Substitutions in a minibinder against a bacterial nucleotidyl transferase domain protein

The target is a bacterial polymerase nucleotidyl transferase domain-containing protein.

Target sequence: MNPVVEERGLRLEQELHRMVEILIREYEPEKLILFGSAAQGELHEWSDLDLVVIKRTDKPLLERIEEVLRLVRPKVGLDVLVYTPEEMEGLVADRRVFVLDEIIYKGAVAYERRR

Starting binder sequence: SKIKEKLKKMVRKIFEKIAKEEGLKPPSDDLIDKIVDALADFLEKIKASENGEIDAEIFIEFYKEMYQLLGYFTDDIDFFNKLMYRLRKVLKEV

The two are predicted to dock like this:
Amino acid sequence: MNPVVEERGLRLEQELHRMVEILIREYEPEKLILFGSAAQGELHEWSDLDLVVIKRTDKPLLERIEEVLRLVRPKVGLDVLVYTPEEMEGLVADRRVFVLDEIIYKGAVAYERRR
Amino acid sequence: SKIKEKLKKMVRKIFEKIAKEEGLKPPSDDLIDKIVDALADFLEKIKASENGEIDAEIFIEFYKEMYQLLGYFTDDIDFFNKLMYRLRKVLKEV
């Protein structure tokens, strides 16, 4: 394995762990889902993390995204999608292909709040 | 520039496909140009930041600008997120 690629993969994994820990502690989401190439175990070939946050909130989308970004303060490329549980449930019921395929089918649950 | 010309072709293709699939009016050339400028600016800022760590304000300002621009095209959270995801992936191809 190329040492440069291995070092970059370790950095991205460390960033993922850091951001997930912050979100669990500071944001208290219902669920965190890693998607995109990172969810398929391809850490050494991507520069961005793609993260879904399921959070109970009445704030509009942009405010949710801003809150997450200010909490985690990403050091690598990050795509952030923030849904409420009701929004996600509705998109699944409507059979929206992006959510079903990229998030639910291909994604990996990194955290789920216990009840 | 060559990068912006390539981005414009890719962005137009994404919007045309989504507009057709969802029965939406295609975006104006002015809107496409503004989106391309925002993407190119974001790409430059991310590339310049590799060794000095990325500033979260770069992401926040990018999302604010894109949220305003894409609001002309859709108010649907799924379409917004799908567009953002596809547009961000375009940056990796240039």

All structures and effects on binding described here are computed predictions, not laboratory measurements.

1. Is A56M/D78N/Y85Q predicted to improve or worsen binding? It worsens it greatly, and the binder can no longer be placed reliably. In the starting design, Ala56 touches target Arg73, Asp78 forms a salt bridge with target Arg96, and Tyr85 rests on target Phe35 and Phe98. Removing the charge and the ring may both contribute.

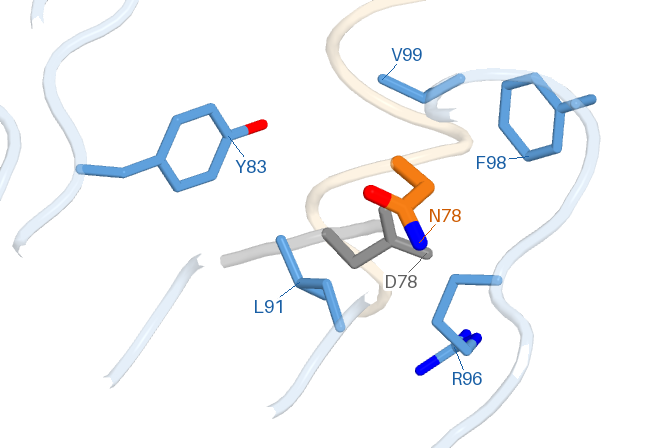
D78N near target Tyr83, Leu91 and Arg96, with the old side chain gray, the new one orange and target residues blue. Only one of the repeated predictions is pictured each time, with dashes for its possible hydrogen bonds; the text follows the consensus of the predictions, so the two can differ.

2. Does I54V/A56L/F79I/Y85W compromise predicted binding? No, it roughly matches the start, which remains the incumbent. Leu56 reaches target Leu69 and Arg70, and Trp85 adds a hydrogen bond to target Asp50. However, Val54 and Ile79 only graze the target, so gains and losses may cancel.

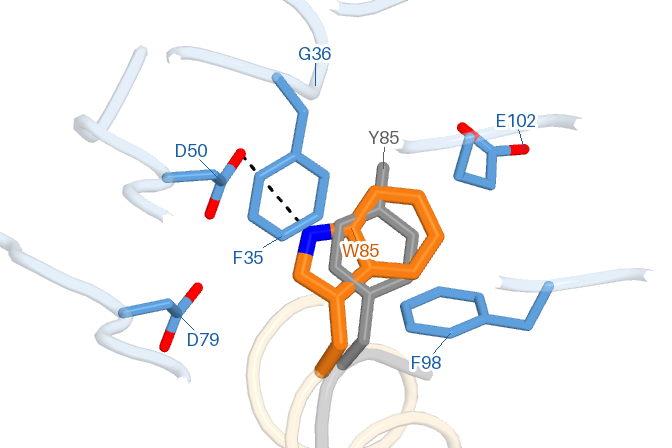
Y85W among target Phe35, Asp50, Asp79 and Phe98.

3. In the model, does E50D/E57F/F59H/Y85M tighten or loosen the complex? It loosens it considerably. Phe57 cannot keep the salt bridge to target Arg70, and His59 touches target Leu69 but loses the neighboring loop. Met85 still meets both target phenylalanines, while binder position 50 stays out of contact. No single cause can be isolated.

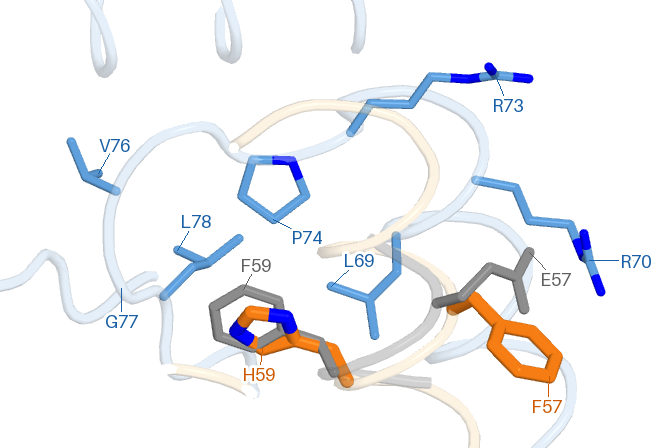
F59H and E57F beside target Leu69, Arg70 and Pro74.

4. If the binder carried Y63W/I77E/N81M, would predicted binding get stronger? No, it would weaken sharply. Trp63 loses the hydrogen bond to the target's Val80 backbone, and Met81 loses the one to target Tyr83. Glu77 also brings a negative charge close to target Glu87, which probably repels it.

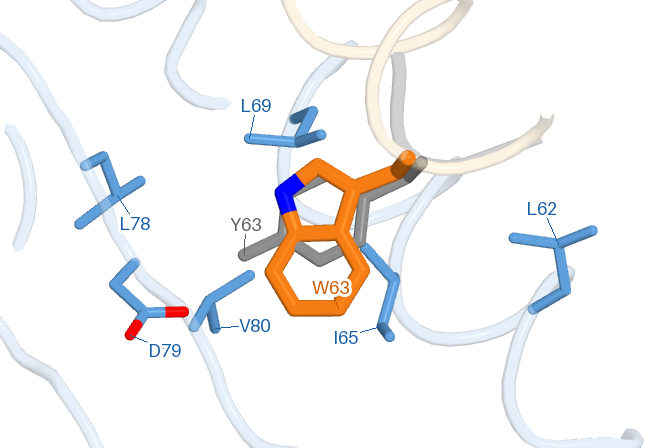
Y63W near target Ile65, Leu69 and Val80.

5. Does A56Q/I60L/K92S improve or worsen modelled binding? It worsens it. Leu60 keeps the same target partners as isoleucine, but Gln56 makes only glancing contact, and Ser92 gives up the salt bridge to target Asp48. Losing that charge pair is a plausible part of the cost.

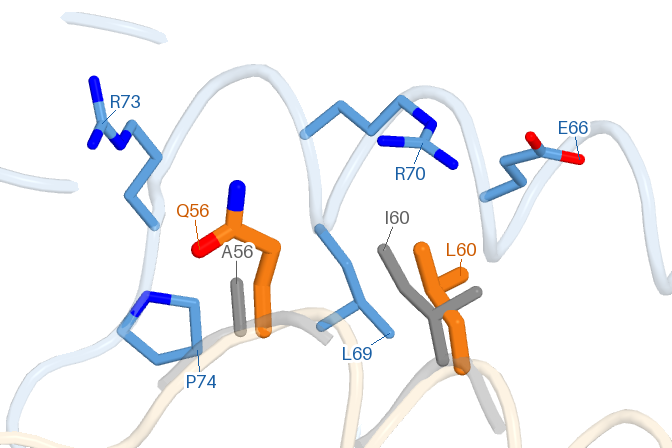
I60L and A56Q beside target Glu66, Leu69, Arg70 and Arg73.

6. Is Y67F/N81M/R88F expected to compromise binding relative to the incumbent? Yes, severely. Phe67 still lies against target Leu61 and Leu62, but Met81 loses the hydrogen bond to target Tyr83. Phe88 drops arginine's polar links to target Asp48 and the Leu78 backbone, leaving a nonpolar ring against target Asp79, probably a poor match.

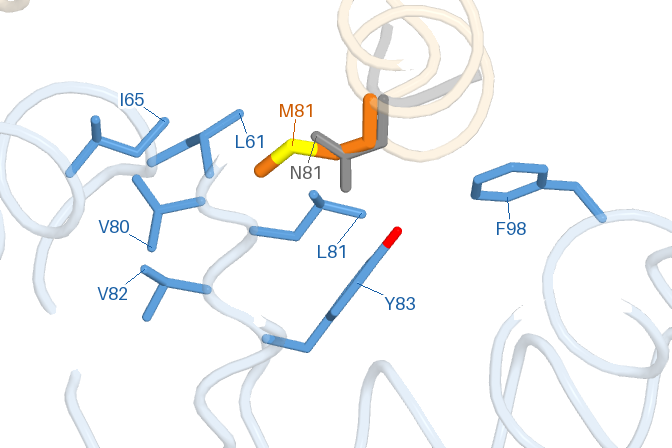
N81M among target Leu61, Leu81 and Tyr83.

7. Does E53H/K82N/Y85W tighten or loosen the computed complex? It tightens it, and this design becomes the incumbent. Trp85 keeps target Phe35 and Phe98, extends to Asp79 and Glu102, and hydrogen-bonds to Asp50. An indole, with its broad face and NH donor, seems suited to this aromatic and acidic patch, although design 2 carries it without net gain. Asn82 still touches target Phe98, while His53 loses the salt bridge to target Lys75. Elsewhere, binder Glu22 pairs with target Arg96.

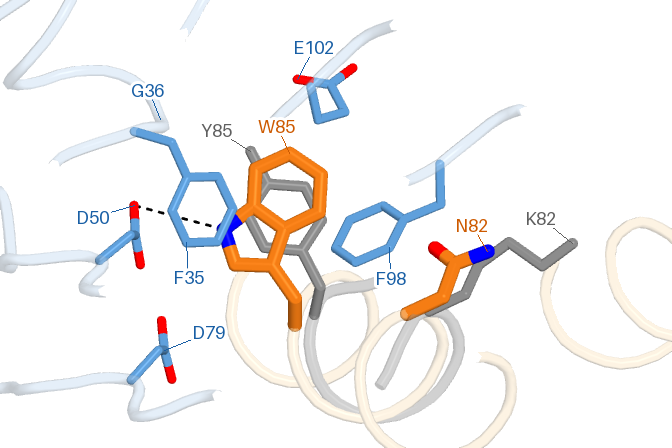
Y85W and K82N near target Phe35, Asp50, Phe98 and Glu102.

8. Would I77A/F80V/R88K make predicted binding stronger? No, much weaker. The smaller Ala77 and Val80 scarcely reach target Leu61, which suggests an underfilled hydrophobic contact. Lys88 keeps the salt bridge to target Asp79 but loses the one to Asp48.

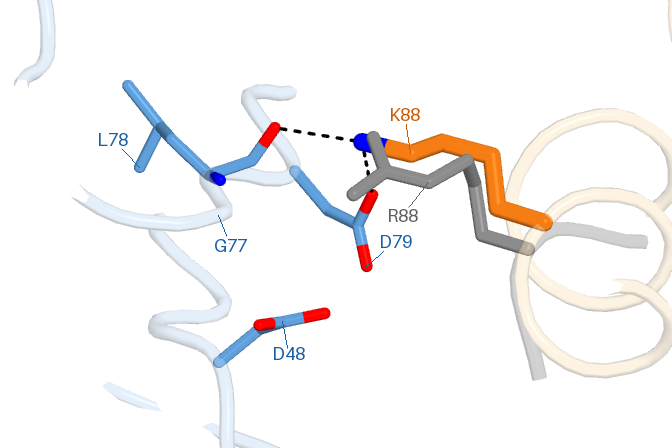
R88K beside target Asp48, Leu78 and Asp79.

9. Is F59T/Y63H/R88N predicted to improve or worsen binding? It improves it, and all three substitutions carry forward. Thr59 settles against target Leu69, which phenylalanine only brushes in the previous incumbent. His63 keeps target Ile65 but loses the Val80 backbone bond, and Asn88 trades salt bridges for a hydrogen bond to target Asp79. With so much lost, the contacts do not readily explain the gain.

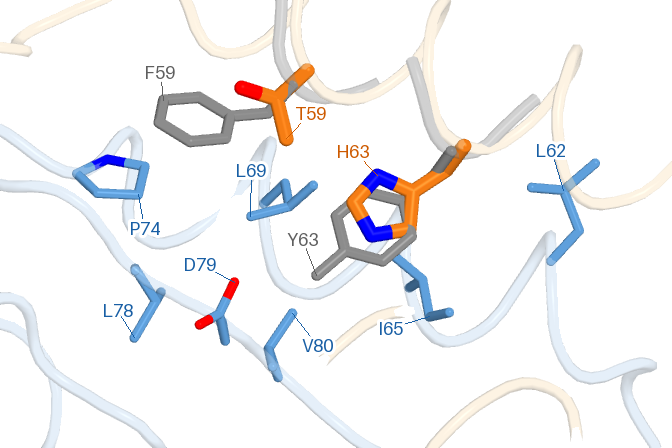
Y63H and F59T near target Ile65, Leu69 and Val80.

10. Does E57P/N81D/N82W compromise modelled binding? Yes, drastically, and no trustworthy arrangement of the complex emerges. Proline removes Glu57's salt bridges to target Arg70 and Arg73 and may distort the binder's third helix. Asp81 would put a charge against target Leu81, and Trp82 might crowd target Phe98.

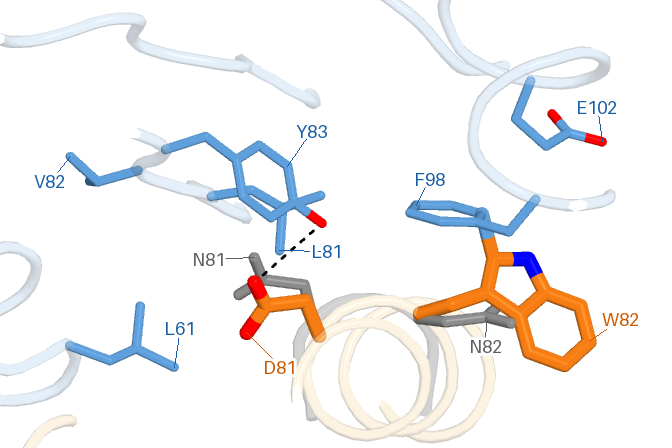
N81D and N82W with target Leu81, Tyr83 and Phe98.

11. In the model, does N81S/N82M/N88L tighten or loosen the complex? It loosens it markedly. Ser81 preserves the hydrogen bond to target Tyr83, and Met82 stays on target Phe98. Leu88 touches target Asp79 but cannot hydrogen-bond to it through its side chain, a possible source of the loss.

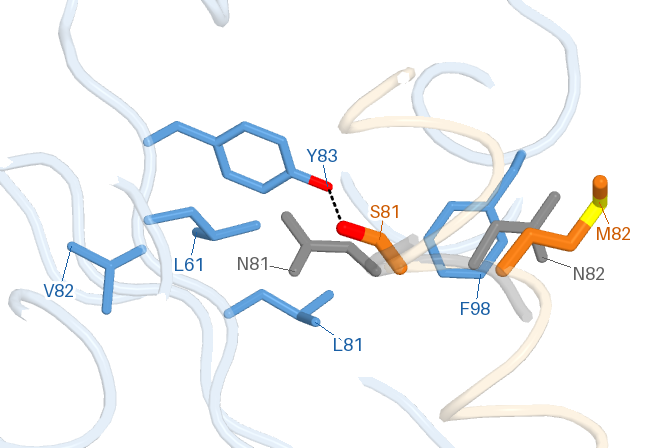
N81S and N82M beside target Leu81, Tyr83 and Phe98.

12. If the binder carried D78F/N82F/W85N, would computed binding strengthen? No, it would weaken greatly. Phe78 keeps target Leu91 but forfeits aspartate's bonds to Tyr83 and Arg96, and Phe82 adds no new partner. Asn85 hydrogen-bonds to target Asp50 and Asp79 yet covers less of the patch than tryptophan, so those bonds apparently cannot compensate.

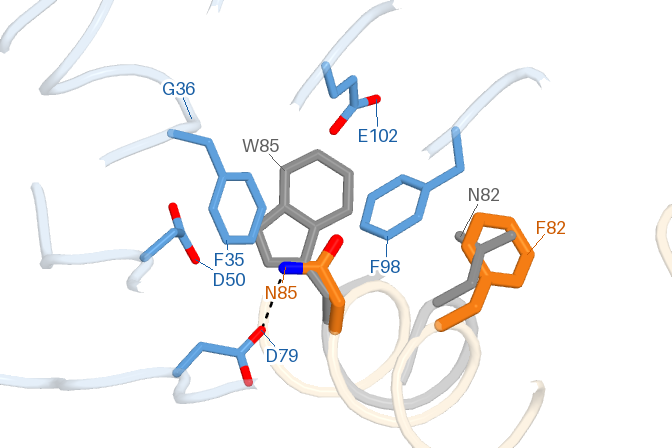
W85N and N82F among target Phe35, Asp50, Asp79 and Phe98.

13. Does D76E/D78I/W85R improve or worsen predicted binding? It worsens it substantially, and the binder shifts on the target. Binder positions 76 and 78 both lose their salt bridges to target Arg96. Arg85 pairs with target Glu102, but that seems a poor exchange for tryptophan's broad packing.

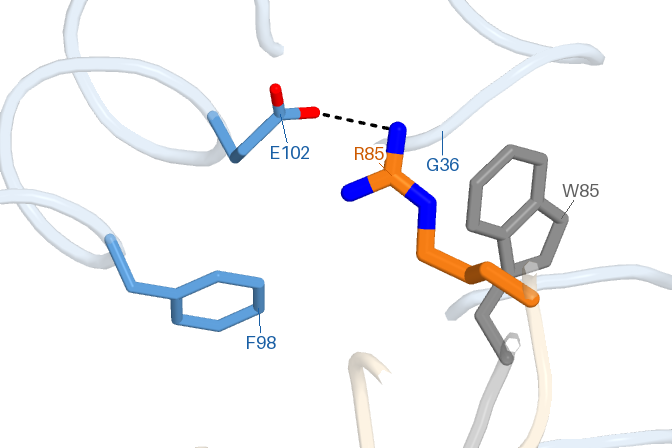
W85R near target Phe98 and Glu102, with the old binder overlaid on the new pose.

14. Is I77M/D78L/N88L/K92L expected to compromise binding? Yes, heavily. Met77 and Leu78 touch more of the target, but the three new leucines erase polar bonds to target Tyr83, Arg96, Asp79 and Asp48. Extra nonpolar contact appears unable to replace these interactions.

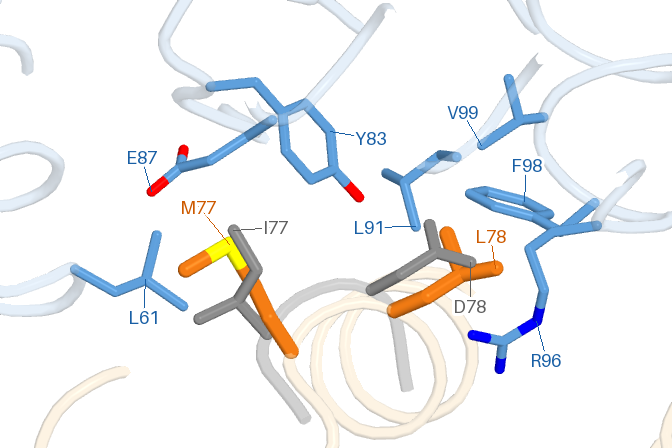
D78L and I77M beside target Leu61, Tyr83, Leu91 and Arg96.

15. Does A56L/K64R/L70I/N88S tighten or loosen the modelled complex? It tightens it, giving a new incumbent. Leu56 spans target Leu69, Arg70 and Arg73, perhaps using the nonpolar stems of the arginines. Arg64 preserves lysine's contacts with target Leu62 and Glu66, Ser88 keeps the hydrogen bond to target Asp79, and Ile70 makes no lasting contact. The wider reach of Leu56 may help, though it is not tested alone.

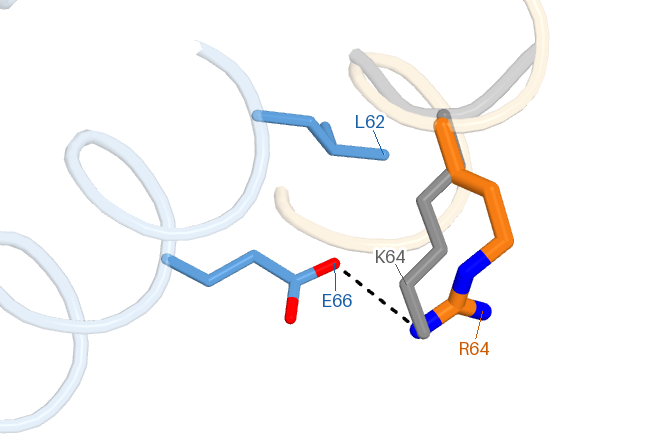
K64R next to target Leu62 and Glu66.

16. Would N51G/D78E/N81Q strengthen predicted binding? No, it would stay about the same, so the incumbent stands. Glu78 loses the salt bridge to target Arg96 but still touches it and hydrogen-bonds to target Tyr83. Gln81 moves its hydrogen bond from target Tyr83 to the Val82 backbone, seemingly a fair trade. Binder position 51 stays clear of the target.

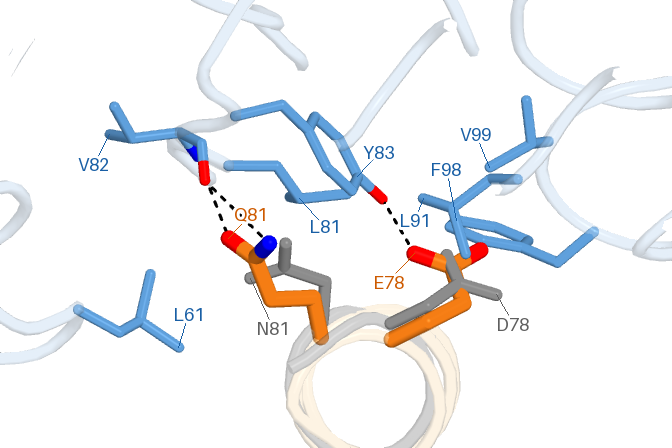
D78E and N81Q near target Leu81, Val82, Tyr83 and Leu91.

17. Does E50G/D78E/M84F improve or worsen computed binding? It worsens it. Here Glu78 bonds to the target backbone from Val97 to Val99, giving up the Tyr83 hydrogen bond and Arg96 salt bridge. Binder Glu22 also loses that arginine. Gly50 makes no lasting contact, and Phe84 only skims the target. Since design 16 tolerates Glu78, the cost probably depends on the accompanying substitutions.

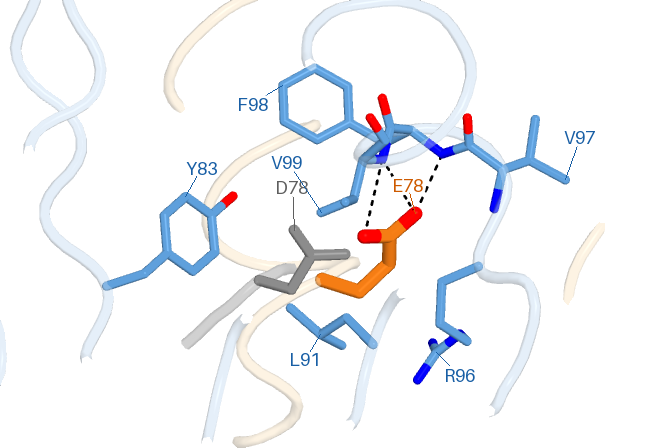
D78E among target Tyr83, Arg96, Val97, Phe98 and Val99.

18. Does H63Y/D78E/N81Q compromise predicted binding? No, it about matches the incumbent, which is kept. Glu78 and Gln81 behave much as in design 16. Tyr63 adds contact with target Leu69 without evident benefit, suggesting that either ring serves here.

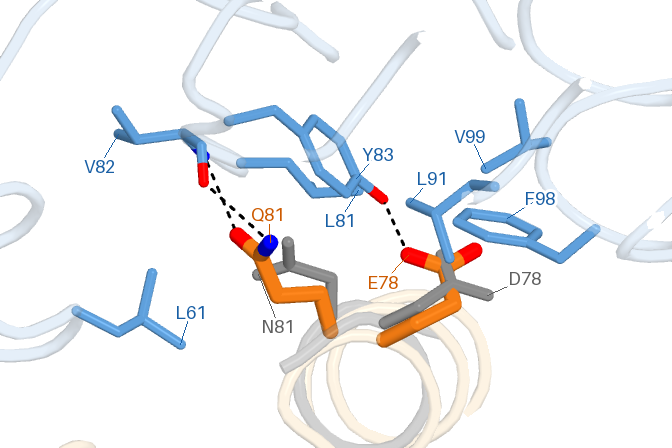
D78E and N81Q beside target Leu61, Val82, Tyr83 and Leu91.

19. In the model, does E50G/G52D/N81Q tighten or loosen the complex? Neither; it holds about as well, and the incumbent stays. The binder's loop residues Gly50 and Asp52 have no stable target partner. Gln81 again bonds to the target's Val82 backbone, which may offset the lost Tyr83 bond.

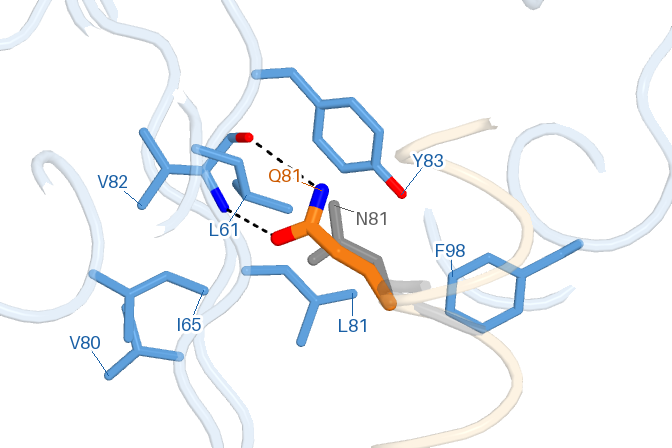
N81Q near target Leu61, Leu81, Val82 and Tyr83.

The best is design 15, which is predicted to bind far better than the start and carries E53H/A56L/F59T/Y63H/K64R/L70I/K82N/Y85W/R88S.

Final binder sequence: SKIKEKLKKMVRKIFEKIAKEEGLKPPSDDLIDKIVDALADFLEKIKASENGHIDLEITIEFHREMYQLIGYFTDDIDFFNNLMWRLSKVLKEV

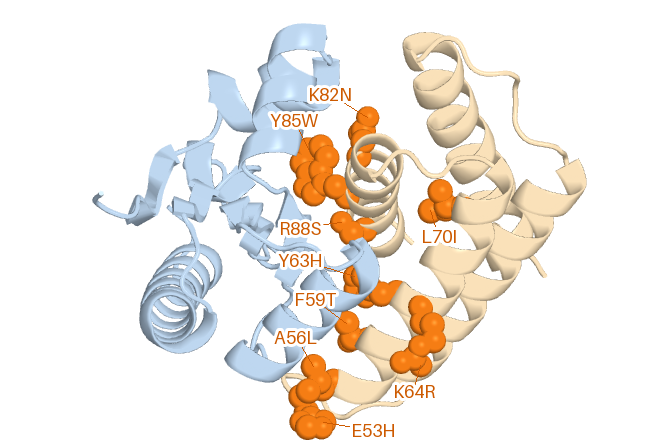
The whole final complex, with the target pale blue, the binder pale orange and side chains that differ from the start as orange spheres.

Because the substitutions come in groups, the preferences at each position are inferences. On the binder's fourth helix, the predictions favor tryptophan at 85 against target Phe35, Phe98 and Asp50, and an acid at 78 near target Tyr83 and Arg96. They also favor bulky hydrophobic residues at 77 and 80 over target Leu61, a neutral amide at 81, and a small hydrogen-bonding residue at 88 facing target Asp79.

On the third helix, the favored design has leucine at 56, isoleucine at 60 and rings at 63 and 67, covering the target from Leu61 to Arg73. Complementary charges surround this packing: binder Glu22 and Asp76 with target Arg96, binder Glu57 with target Arg70, binder Arg64 with target Glu66, and binder Lys89 and Lys92 with the target's aspartates.

The predictions disfavor designs with nonpolar residues at binder positions 78 or 88, smaller side chains at 77 and 80, an acid at 77, methionine at 81, proline at 57, or no aromatic ring at 85.